Fitting an antibody to the helices of a Nocardioides sigma factor

A helical surface that mixes hydrocarbon with charge poses an awkward chemical problem. A binder has to bury leucines and valines without stripping water from nearby acidic and basic groups, unless it offers them partners in return. The target here, an ECF-subfamily RNA polymerase sigma-70 factor from Nocardioides, presents such a surface.

Target sequence: MSPAVDESHVALVEALRQLPEAQRRALVLHHIADLSVHAVAAEVGVPEGTIKARLSRGRTALAVLLADPDDRPRGGLQEGASHA

Starting antibody Fv: VH: QVQLPESGPRLVKPSETLSLTCSVSGESIPGVYYTNTWIRQHPGKGLEWIGNINLRGHASYSPSLKTRLTISIDTSKNQFYLRLNSATAADTAVYYCARLIFTFDPTDGTFSRKYVWGQGTTVTVSS VL: DIVMTQSPLSLPVTPGEPASISCRSSQSLPELSLFQRIDWYLQKPGQSPQLLIYLASIRASGVPDRFSGSGSGTYFTLKISRVEAEDVGVYYCMQKLDDLRTFGQGTKVEIK

The predicted pose of the binder on its target:
């Protein structure tokens, strides 16, 4: 059996691990498990507006974490490292 | 090993309801979430998305079919259904069902995502 | 409704050569490039569709690394670095916006 793993999949898992749990859960359920915002809100037990906010913050944090180091802004961006 | 046979080929008269069943069997892979999909393909044409339904019964529909379309699910039978009212010759197509099988561990972000497709069934709408 | 336009519609290829298929959406996605809501499917002759790429760039399980996806905004590309005989079939992009899904019209890839 091939041991090869999709590098993009591995990178995404590693970046998701660095996010606050609430943002990670919203992103995965919506963007990867293909649940609507409404369905994610029902699953998690929070208002849709809260899910939308978690998705927005989570996507921003992931973009930074997955950017090529040469393409990232100088100086630190640590908003994804703090609790939501 | 999961299989999704659609109901057999159907001849449907114009103005009648097109009805299909997707039966999911042979499932041995545990999944946390399932999303179920209907797609069709007209003769000599490309793919057209019809709609989705999740295990909680929340459905979404193609805007072009929405006024005639109902998708439903019976989790106790592991089946989901397509009903398309007021059929016309334009509904003649091969109909496919599919299921997204998804698992997720929120503690470390690991996940898996897999689509499993039925073999398709031909429905002809003709007098 | 979203319209997805693929180019080319027919793509004759020589085995071992690269191939490229583009897909343009009529509406821009509101998401960051990481979560571009484009999937790519292949329907081999006589078979059901299969997922190749999701989120514009992530290969589905079991898909060879000669397939890659890229793009953002309204323009997306599927590339095959070296075409093999088993790669023949019709390739579809699919855009996902909110709960809606729209396929492109397809690109038929066949051996010259």
């Amino acid at each position: 059996m091939s041991p090869a793993v999709d590098e993009s999949h591995v990178a995404l898992v590693e970046a998701l691990r660095q996010l606050p749990e609430a943002q990670r859960r919203a992103l995965v359920l919506h963007h990867i498990a293909d649940l609507s915002v409404h369905a994610v809100a029902a699953e998690v037990g929070v208002p849709e507006g809260t899910i939308k906010a978690r998705l927005s913050r989570g996507r921003t944090a992931l973009a930074v974490l997955l950017a090529d180091p040469d393409d990232r802004p100088r100086g630190g961006l640590q908003e994804g490292a703090s609790h939501a | 090993q999961v299989q999704l046979p659609e109901s057999g080929p159907r001849l449907v008269k114009p103005s009648e309801t097109l009805s299909l069943t997707c039966s999911v069997s042979g499932e041995s892979i545990p999944g946390v979430y399932y999303t179920n999909t209907w797609i069709r393909q007209h003769p000599g044409k490309g793919l057209e998305w019809i709609g989705n339904i999740n295990l909680r019964g929340h459905a979404s529909y193609s805007p072009s079919l929405k006024t005639r379309l109902t998708i439903s699910i019976d989790t106790s039978k592991n089946q989901f259904y397509l009903r398309l009212n007021s059929a016309t010759a334009a509904d003649t197509a091969v109909y496919y069902c599919a299921r997204l099988i998804f698992t997720f561990d929120p503690t470390d972000g690991t996940f898996s995502r897999k689509y499993v497709w039925g073999q398709g069934t031909t429905v002809t709408v003709s007098s | 409704d979203i319209v997805m336009t693929q180019s080319p519609l027919s793509l004759p290829v020589t085995p071992g050569e690269p191939a490229s298929i583009s897909c343009r959406s009529s509406q821009s996605l509101p998401e960051l490039s990481l979560f571009q809501r484009i999937d790519w499917y292949l329907q081999k002759p006589g078979q059901s569709p299969q997922l190749l790429i999701y989120l514009a760039s992530i290969r589905a399980s079991g898909v060879p690394d000669r397939f890659s996806g890229s793009g953002s905004g309204t323009y997306f590309t599927l590339k095959i670095s070296r075409v093999e005989a088993e790669d023949v079939g019709v390739y579809y992009c699919m855009q996902k916006l909110d709960d809606l899904r729209t396929f492109g019209q397809g690109t038929k890839v066949e051996i010259k």

H: and L: mark the binder's heavy and light chains, each numbered sequentially, and unprefixed residues belong to the target. Every structure and shift in binding comes from computation, not experiment. Each step is compared with the working design, the best so far.

Step 1. The L:Lys96→Arg variant is predicted to be a much stronger binder than the starting design. Lysine in CDR-L3 already forms a salt bridge with Asp34, on a target loop. Arginine keeps the bridge and also lies against that residue, so its broad, flat guanidinium group probably fits more snugly. This becomes the working design.

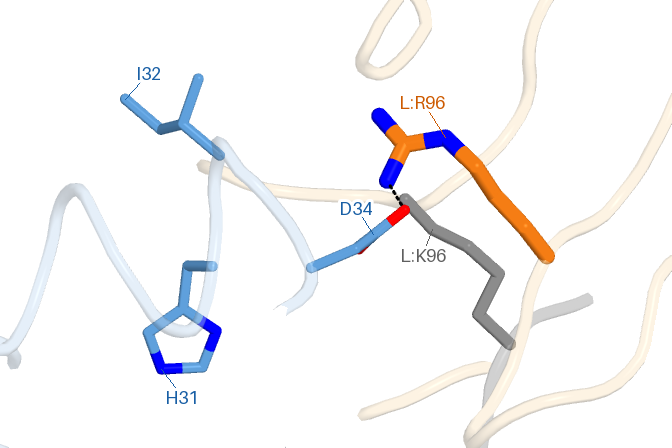
L:Lys96→Arg near His31, Ile32 and Asp34, with the old side chain gray, the new one orange and the target blue. Throughout, dashed lines are the polar contacts of just the one model drawn; only those that persist from model to model count as bonds in the text.

Step 2. Computationally, the binder carrying H:Phe111→Val + L:Ile58→His compares very unfavorably with the working design. The phenylalanine covers His9, Leu12, Val13, Leu16 and Ile32, while the isoleucine meets His9. Valine is probably too short for that patch, but the variant cannot be placed reliably, and neither change is tested alone.

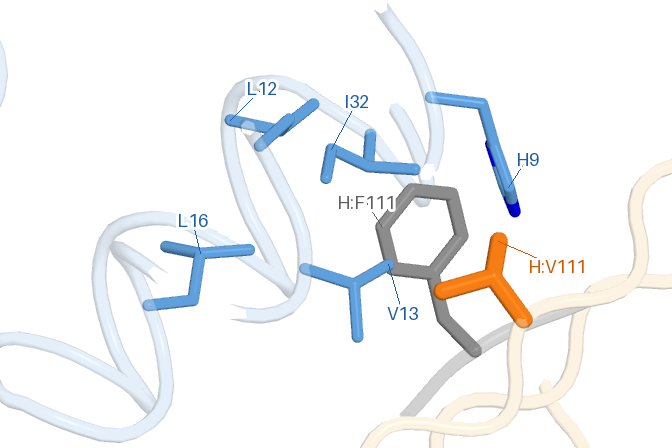
H:Phe111→Val beside His9, Leu12, Val13, Leu16 and Ile32.

Step 3. If I had to sum up the prediction for H:Tyr33→His + H:Phe111→Met in a word, it'd be worse. Histidine preserves the tyrosine's contacts, including the hydrogen bond to Glu43. Methionine holds only Ile32 of the phenylalanine's patch, and L:Arg59 loses its salt bridge to Asp6. The missing aromatic ring at H:111 is the likelier cause.

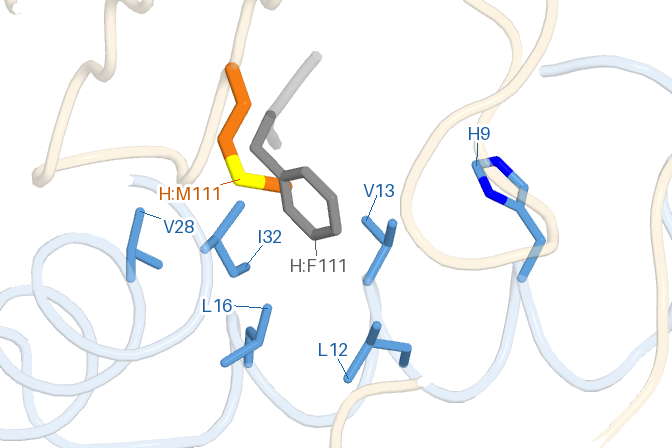
H:Phe111→Met with His9, Leu12, Val13, Leu16, Val28 and Ile32.

Step 4. Introduced into the working design, L:Arg96→Tyr produces a predicted loss in binding. Tyrosine still rests against Asp34 but cannot form a salt bridge, and H:Arg113 loses its own bridge to that aspartate. Together with step 1, this suggests that L:96 needs positive charge as well as contact.

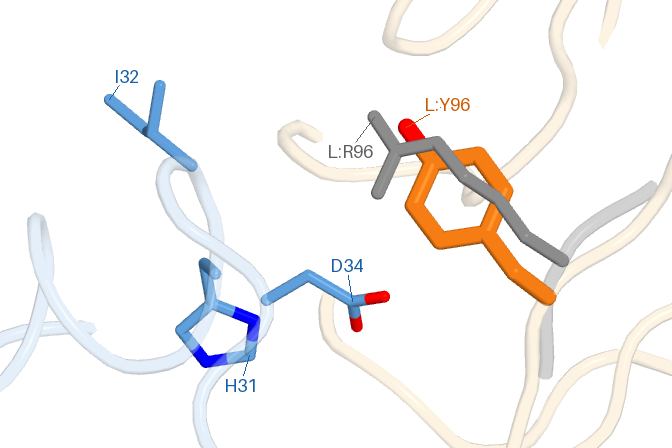
L:Arg96→Tyr near His31, Ile32 and Asp34.

Step 5. The H:Phe102→Leu variant is expected to be a much weaker binder than the working design. The CDR-H3 ring sits against Val28, Ile32 and Ala33, and the leucine version yields no trustworthy model. Leucine is smaller but chemically suited to such neighbors, so the loss may reflect the fit of this particular loop.

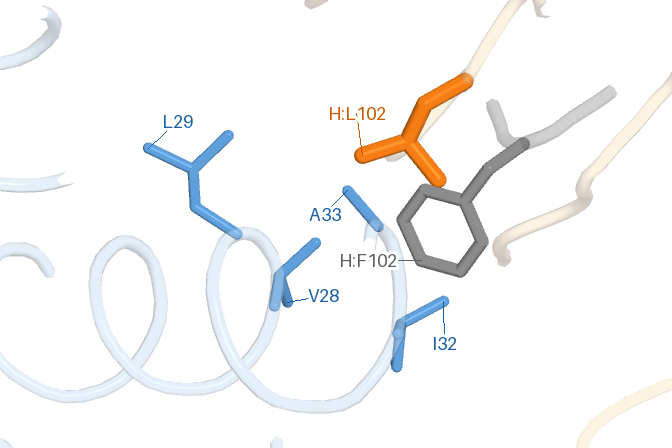
H:Phe102→Leu among Val28, Leu29, Ile32 and Ala33.

Step 6. Computationally, L:Tyr54→Gly + L:Ile58→Met compares very poorly with the working design. Methionine keeps the contact with His9, while glycine gives up the framework tyrosine's faint touch on His9 and Ile32. Elsewhere, the H:Arg56 bridge to Glu43 and the H:Arg113 bond to the Ile32 backbone disappear. Perhaps the tyrosine braces the binding loops, though the pairing leaves this uncertain.

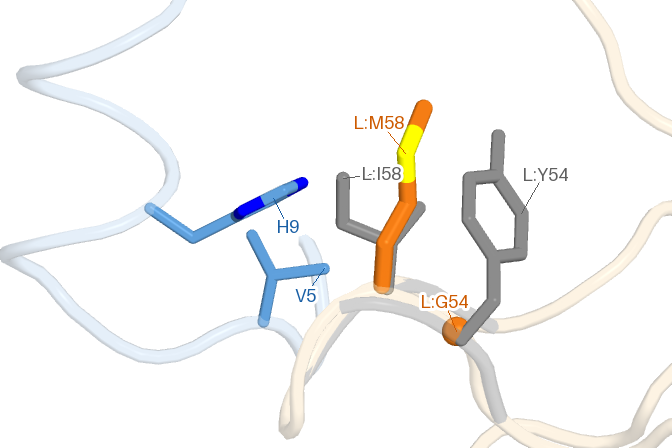
L:Ile58→Met and L:Tyr54→Gly with Val5 and His9, the old binder overlaid on the new pose.

Step 7. In a word, the forecast for H:Phe104→Leu + L:Ser57→Ala is better. Leucine keeps Val28 but lets go of Arg24 and Arg25, and alanine, like serine, only grazes Asp6 and Ser8. CDR-L1 rearranges, with L:Leu32 reaching Leu27, L:Ser33 reaching Leu66 and L:Phe35 reaching Ser8. Other contacts vanish, so the gain has no clear single source. Both changes join the working design.

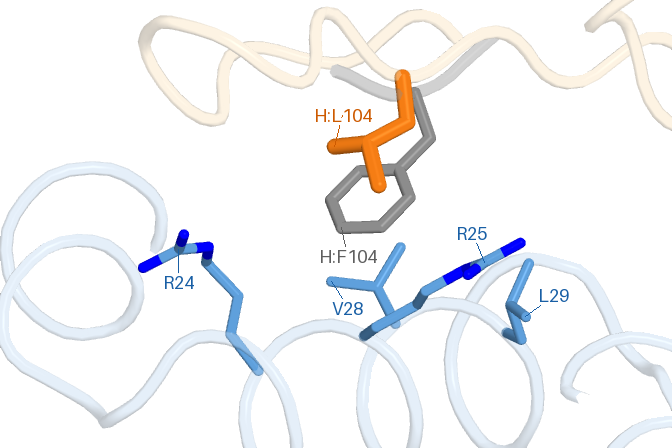
H:Phe104→Leu beside Arg24, Arg25, Val28 and Leu29.

Step 8. Introducing H:Arg56→Tyr produces a large computed loss in binding. The CDR-H2 arginine forms a salt bridge with Glu43 and a hydrogen bond to the Ala42 backbone. Tyrosine touches and hydrogen-bonds to Glu43, but a neutral hydroxyl is apparently a poor substitute for a charge that also engages the backbone.

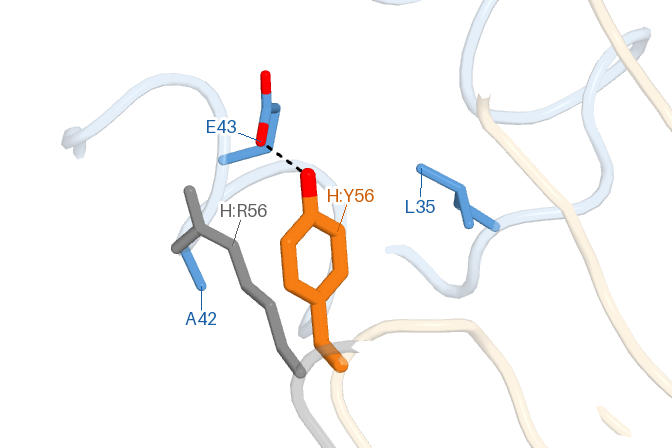
H:Arg56→Tyr near Leu35, Ala42 and Glu43.

Step 9. The L:Leu32→Phe variant is modelled as a far weaker binder than the working design. Leucine nestles among Leu27, His31 and Leu62, whereas phenylalanine ends up against Arg59 and Ala63. Its neighbors L:Ser33 and L:Phe35 both lose Leu66. The recess seems to suit leucine's compact, branched shape.

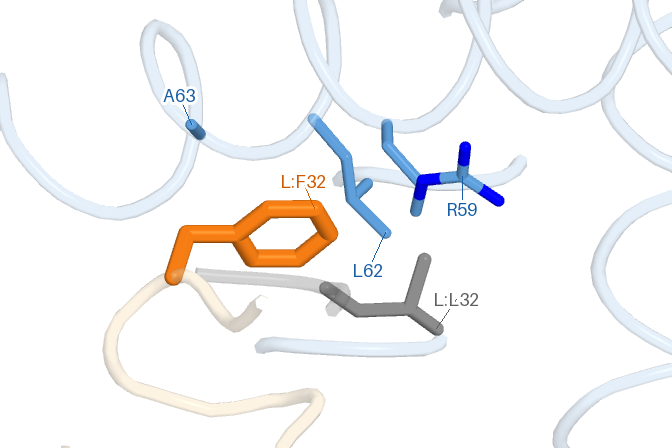
L:Leu32→Phe with Arg59, Leu62 and Ala63, the old binder overlaid on the new pose.

Step 10. Computationally, the binder carrying L:Tyr54→Thr fares far worse than the working design. The tyrosine only brushes His9 and Ile32, yet replacing it alone leaves no dependable picture of the complex. Direct contacts don't explain this, though it fits the supporting role suspected in step 6.

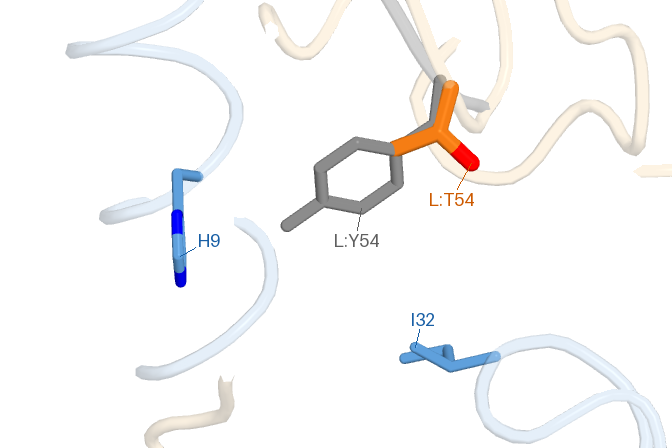
L:Tyr54→Thr near His9 and Ile32.

Step 11. Put briefly, the prediction for L:Tyr54→Phe + L:Arg59→Thr is much worse. Phenylalanine retains a light touch on Ile32. Threonine loses the hydrogen bonds that L:Arg59 makes with Val5 and Asp6, and L:Leu32 slips off Leu27 and Leu62. Either the tyrosine hydroxyl or the hold on the target's N-terminal stretch could be what matters.

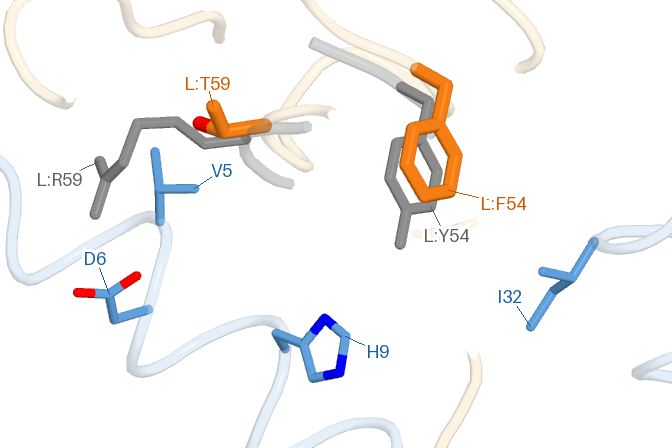
L:Arg59→Thr and L:Tyr54→Phe with Val5, Asp6, His9 and Ile32.

Step 12. Placed in the working design, H:Arg113→Leu produces a steep predicted drop in binding. Leucine maintains contact with the Ile32 side chain but can neither hydrogen-bond to its backbone nor pair with Asp34. Arginine probably suits this boundary because it offers both a hydrocarbon stem and a polar tip.

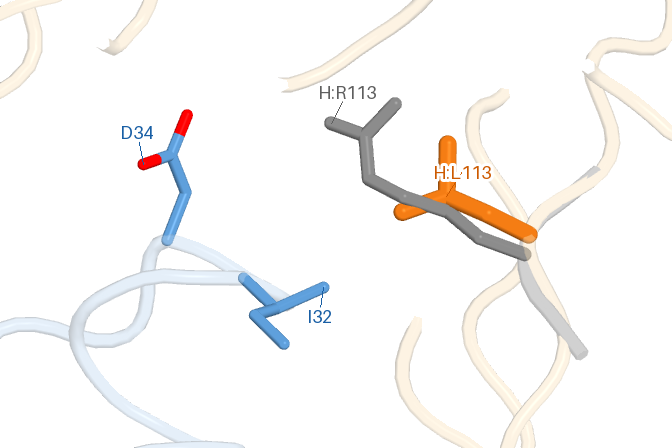
H:Arg113→Leu beside Ile32 and Asp34.

Step 13. The H:Phe102→Arg + H:Asp108→Asn + L:Tyr54→Phe + L:Arg59→His variant is predicted to be a much weaker binder. The original residues supply the Val28, Ile32 and Ala33 contacts and hydrogen bonds to Arg17, Val5 and Asp6. No credible arrangement emerges for their replacements. Putting charge against the nonpolar patch at H:102 is a plausible culprit, but the changes cannot be separated.

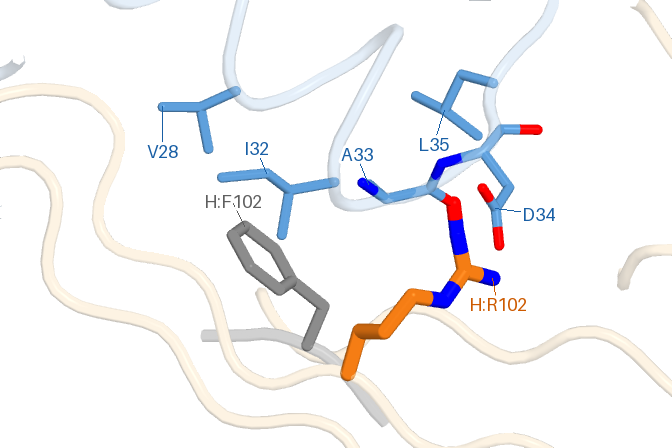
H:Phe102→Arg with Val28, Ile32, Ala33, Asp34 and Leu35.

Step 14. Computationally, H:Thr35→Arg + H:Gly109→Val compares very unfavorably with the working design. Both original residues scarcely reach the target. Arginine now meets Asp34 without forming a salt bridge, and valine meets Leu16, Arg17 and Arg24, while H:Phe111 loses Leu12. The added bulk may disturb CDR-H3, especially where glycine allowed flexibility.

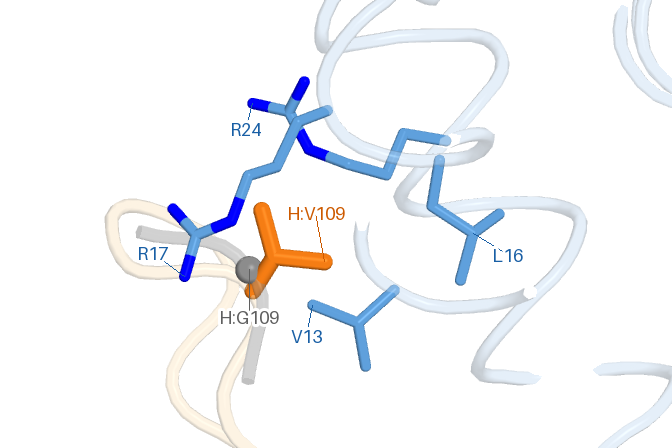
H:Gly109→Val near Val13, Leu16, Arg17 and Arg24.

Step 15. My short summary of the prediction for H:Arg56→Lys + L:Glu31→His + L:Arg37→His + L:Asp99→His is far worse. Lysine keeps the Glu43 bridge but drops the Ala42 backbone bond. L:31 loses its hydrogen bond to His31, L:37 switches its bond from His30 to His31, and L:99 stays against Ser36. L:Leu32 also leaves Leu27 and Leu62. Several small disruptions may be adding up.

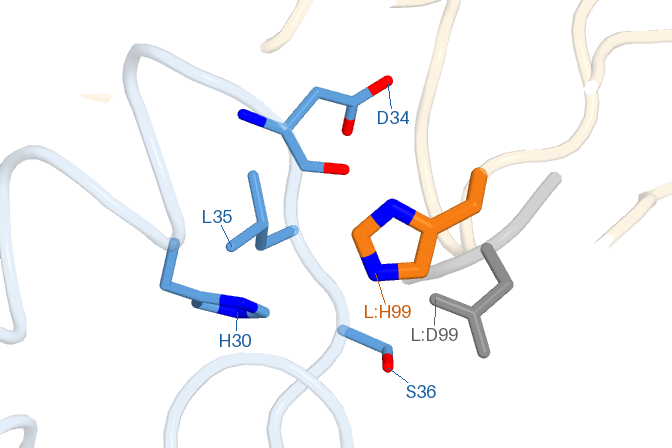
L:Asp99→His with His30, Asp34, Leu35 and Ser36.

Step 16. Introduced together, H:Thr35→Ile + H:Asn54→Asp + H:Phe102→Leu + H:Leu104→Tyr produce a predicted gain in binding. Isoleucine settles against Asp34 and Leu35, which threonine hardly reached, while H:54 still just skims Ala39. Tyrosine keeps Val28, recovers Arg24 and Arg25, and hydrogen-bonds to Arg24. H:Leu102 holds the same patch as phenylalanine did. Since that change was costly in step 5, its new surroundings presumably accommodate it, though no single change can take the credit. The whole set enters the working design.

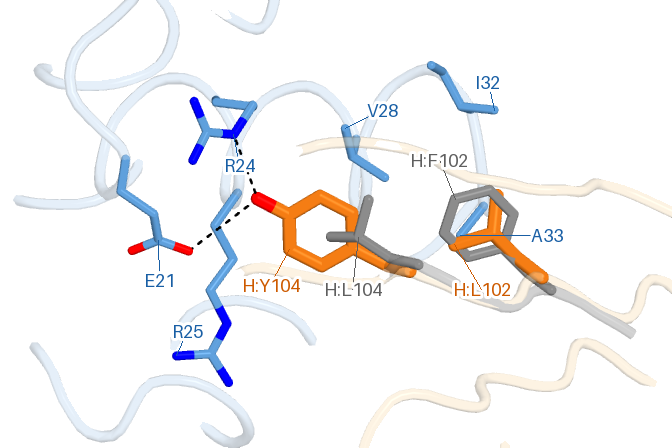
H:Phe102→Leu and H:Leu104→Tyr with Glu21, Arg24, Arg25, Val28, Ile32 and Ala33.

Step 17. The H:Leu100→Phe + L:Leu32→Met variant is expected to be a weaker binder than the working design. Phenylalanine loses the leucine's contact with Ala33. Methionine abandons Leu27, His31 and Leu62 and merely grazes Arg59. Either could contribute, but as in step 9, a nonpolar replacement at L:32 seems unable to match leucine's shape.

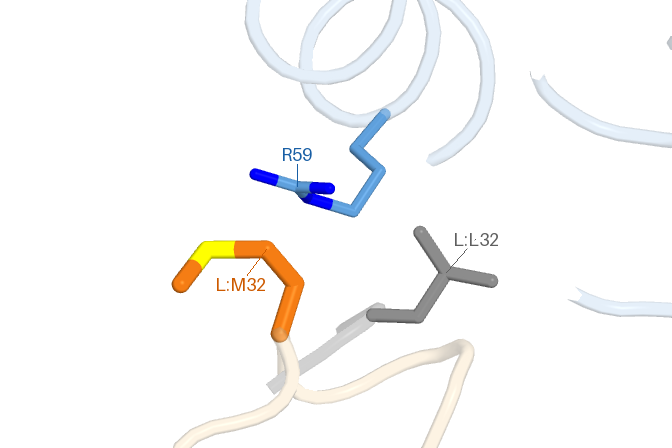
L:Leu32→Met near Arg59, the old binder overlaid on the new pose.

The best design overall comes from step 16. It is predicted to bind far better than the start, with a confidently modelled interface, and carries H:Thr35→Ile + H:Asn54→Asp + H:Phe102→Leu + H:Phe104→Tyr + L:Ser57→Ala + L:Lys96→Arg.

Final sequence: VH: QVQLPESGPRLVKPSETLSLTCSVSGESIPGVYYINTWIRQHPGKGLEWIGNIDLRGHASYSPSLKTRLTISIDTSKNQFYLRLNSATAADTAVYYCARLILTYDPTDGTFSRKYVWGQGTTVTVSS VL: DIVMTQSPLSLPVTPGEPASISCRSSQSLPELSLFQRIDWYLQKPGQSPQLLIYLAAIRASGVPDRFSGSGSGTYFTLKISRVEAEDVGVYYCMQRLDDLRTFGQGTKVEIK

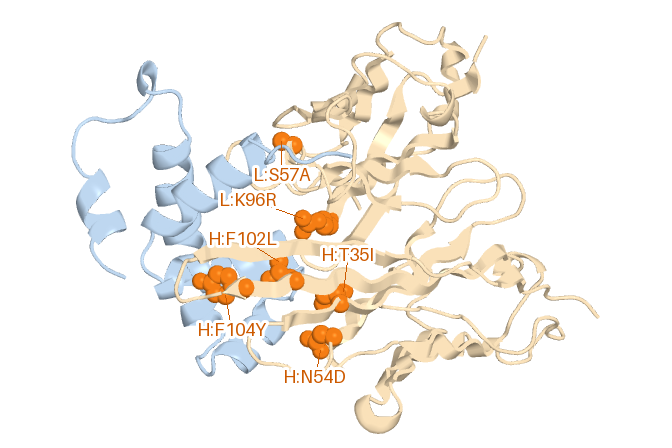
The final complex, with the target pale blue, the binder pale orange and side chains that differ from the start as orange spheres.

So what does this target want? The predictions favor well-fitted nonpolar side chains on its helices: phenylalanine at H:111 across Leu12, Val13, Leu16 and Ile32, and leucine at L:32 among Leu27, His31 and Leu62. H:102 covers Val28, Ile32 and Ala33 with phenylalanine or, in the final combination, leucine. That combination also places tyrosine at H:104 beside Arg24 and isoleucine at H:35 beside Leu35.

For the polar sites, the predictions favor arginine: L:96 at Asp34, supported by L:Arg101, along with H:56 at Glu43 and H:113 at the Ile32 backbone. They argue against neutralizing the arginines at L:96, H:56 or H:113, shrinking H:Phe111, reshaping L:Leu32, or replacing L:Tyr54, however little of the target it touches.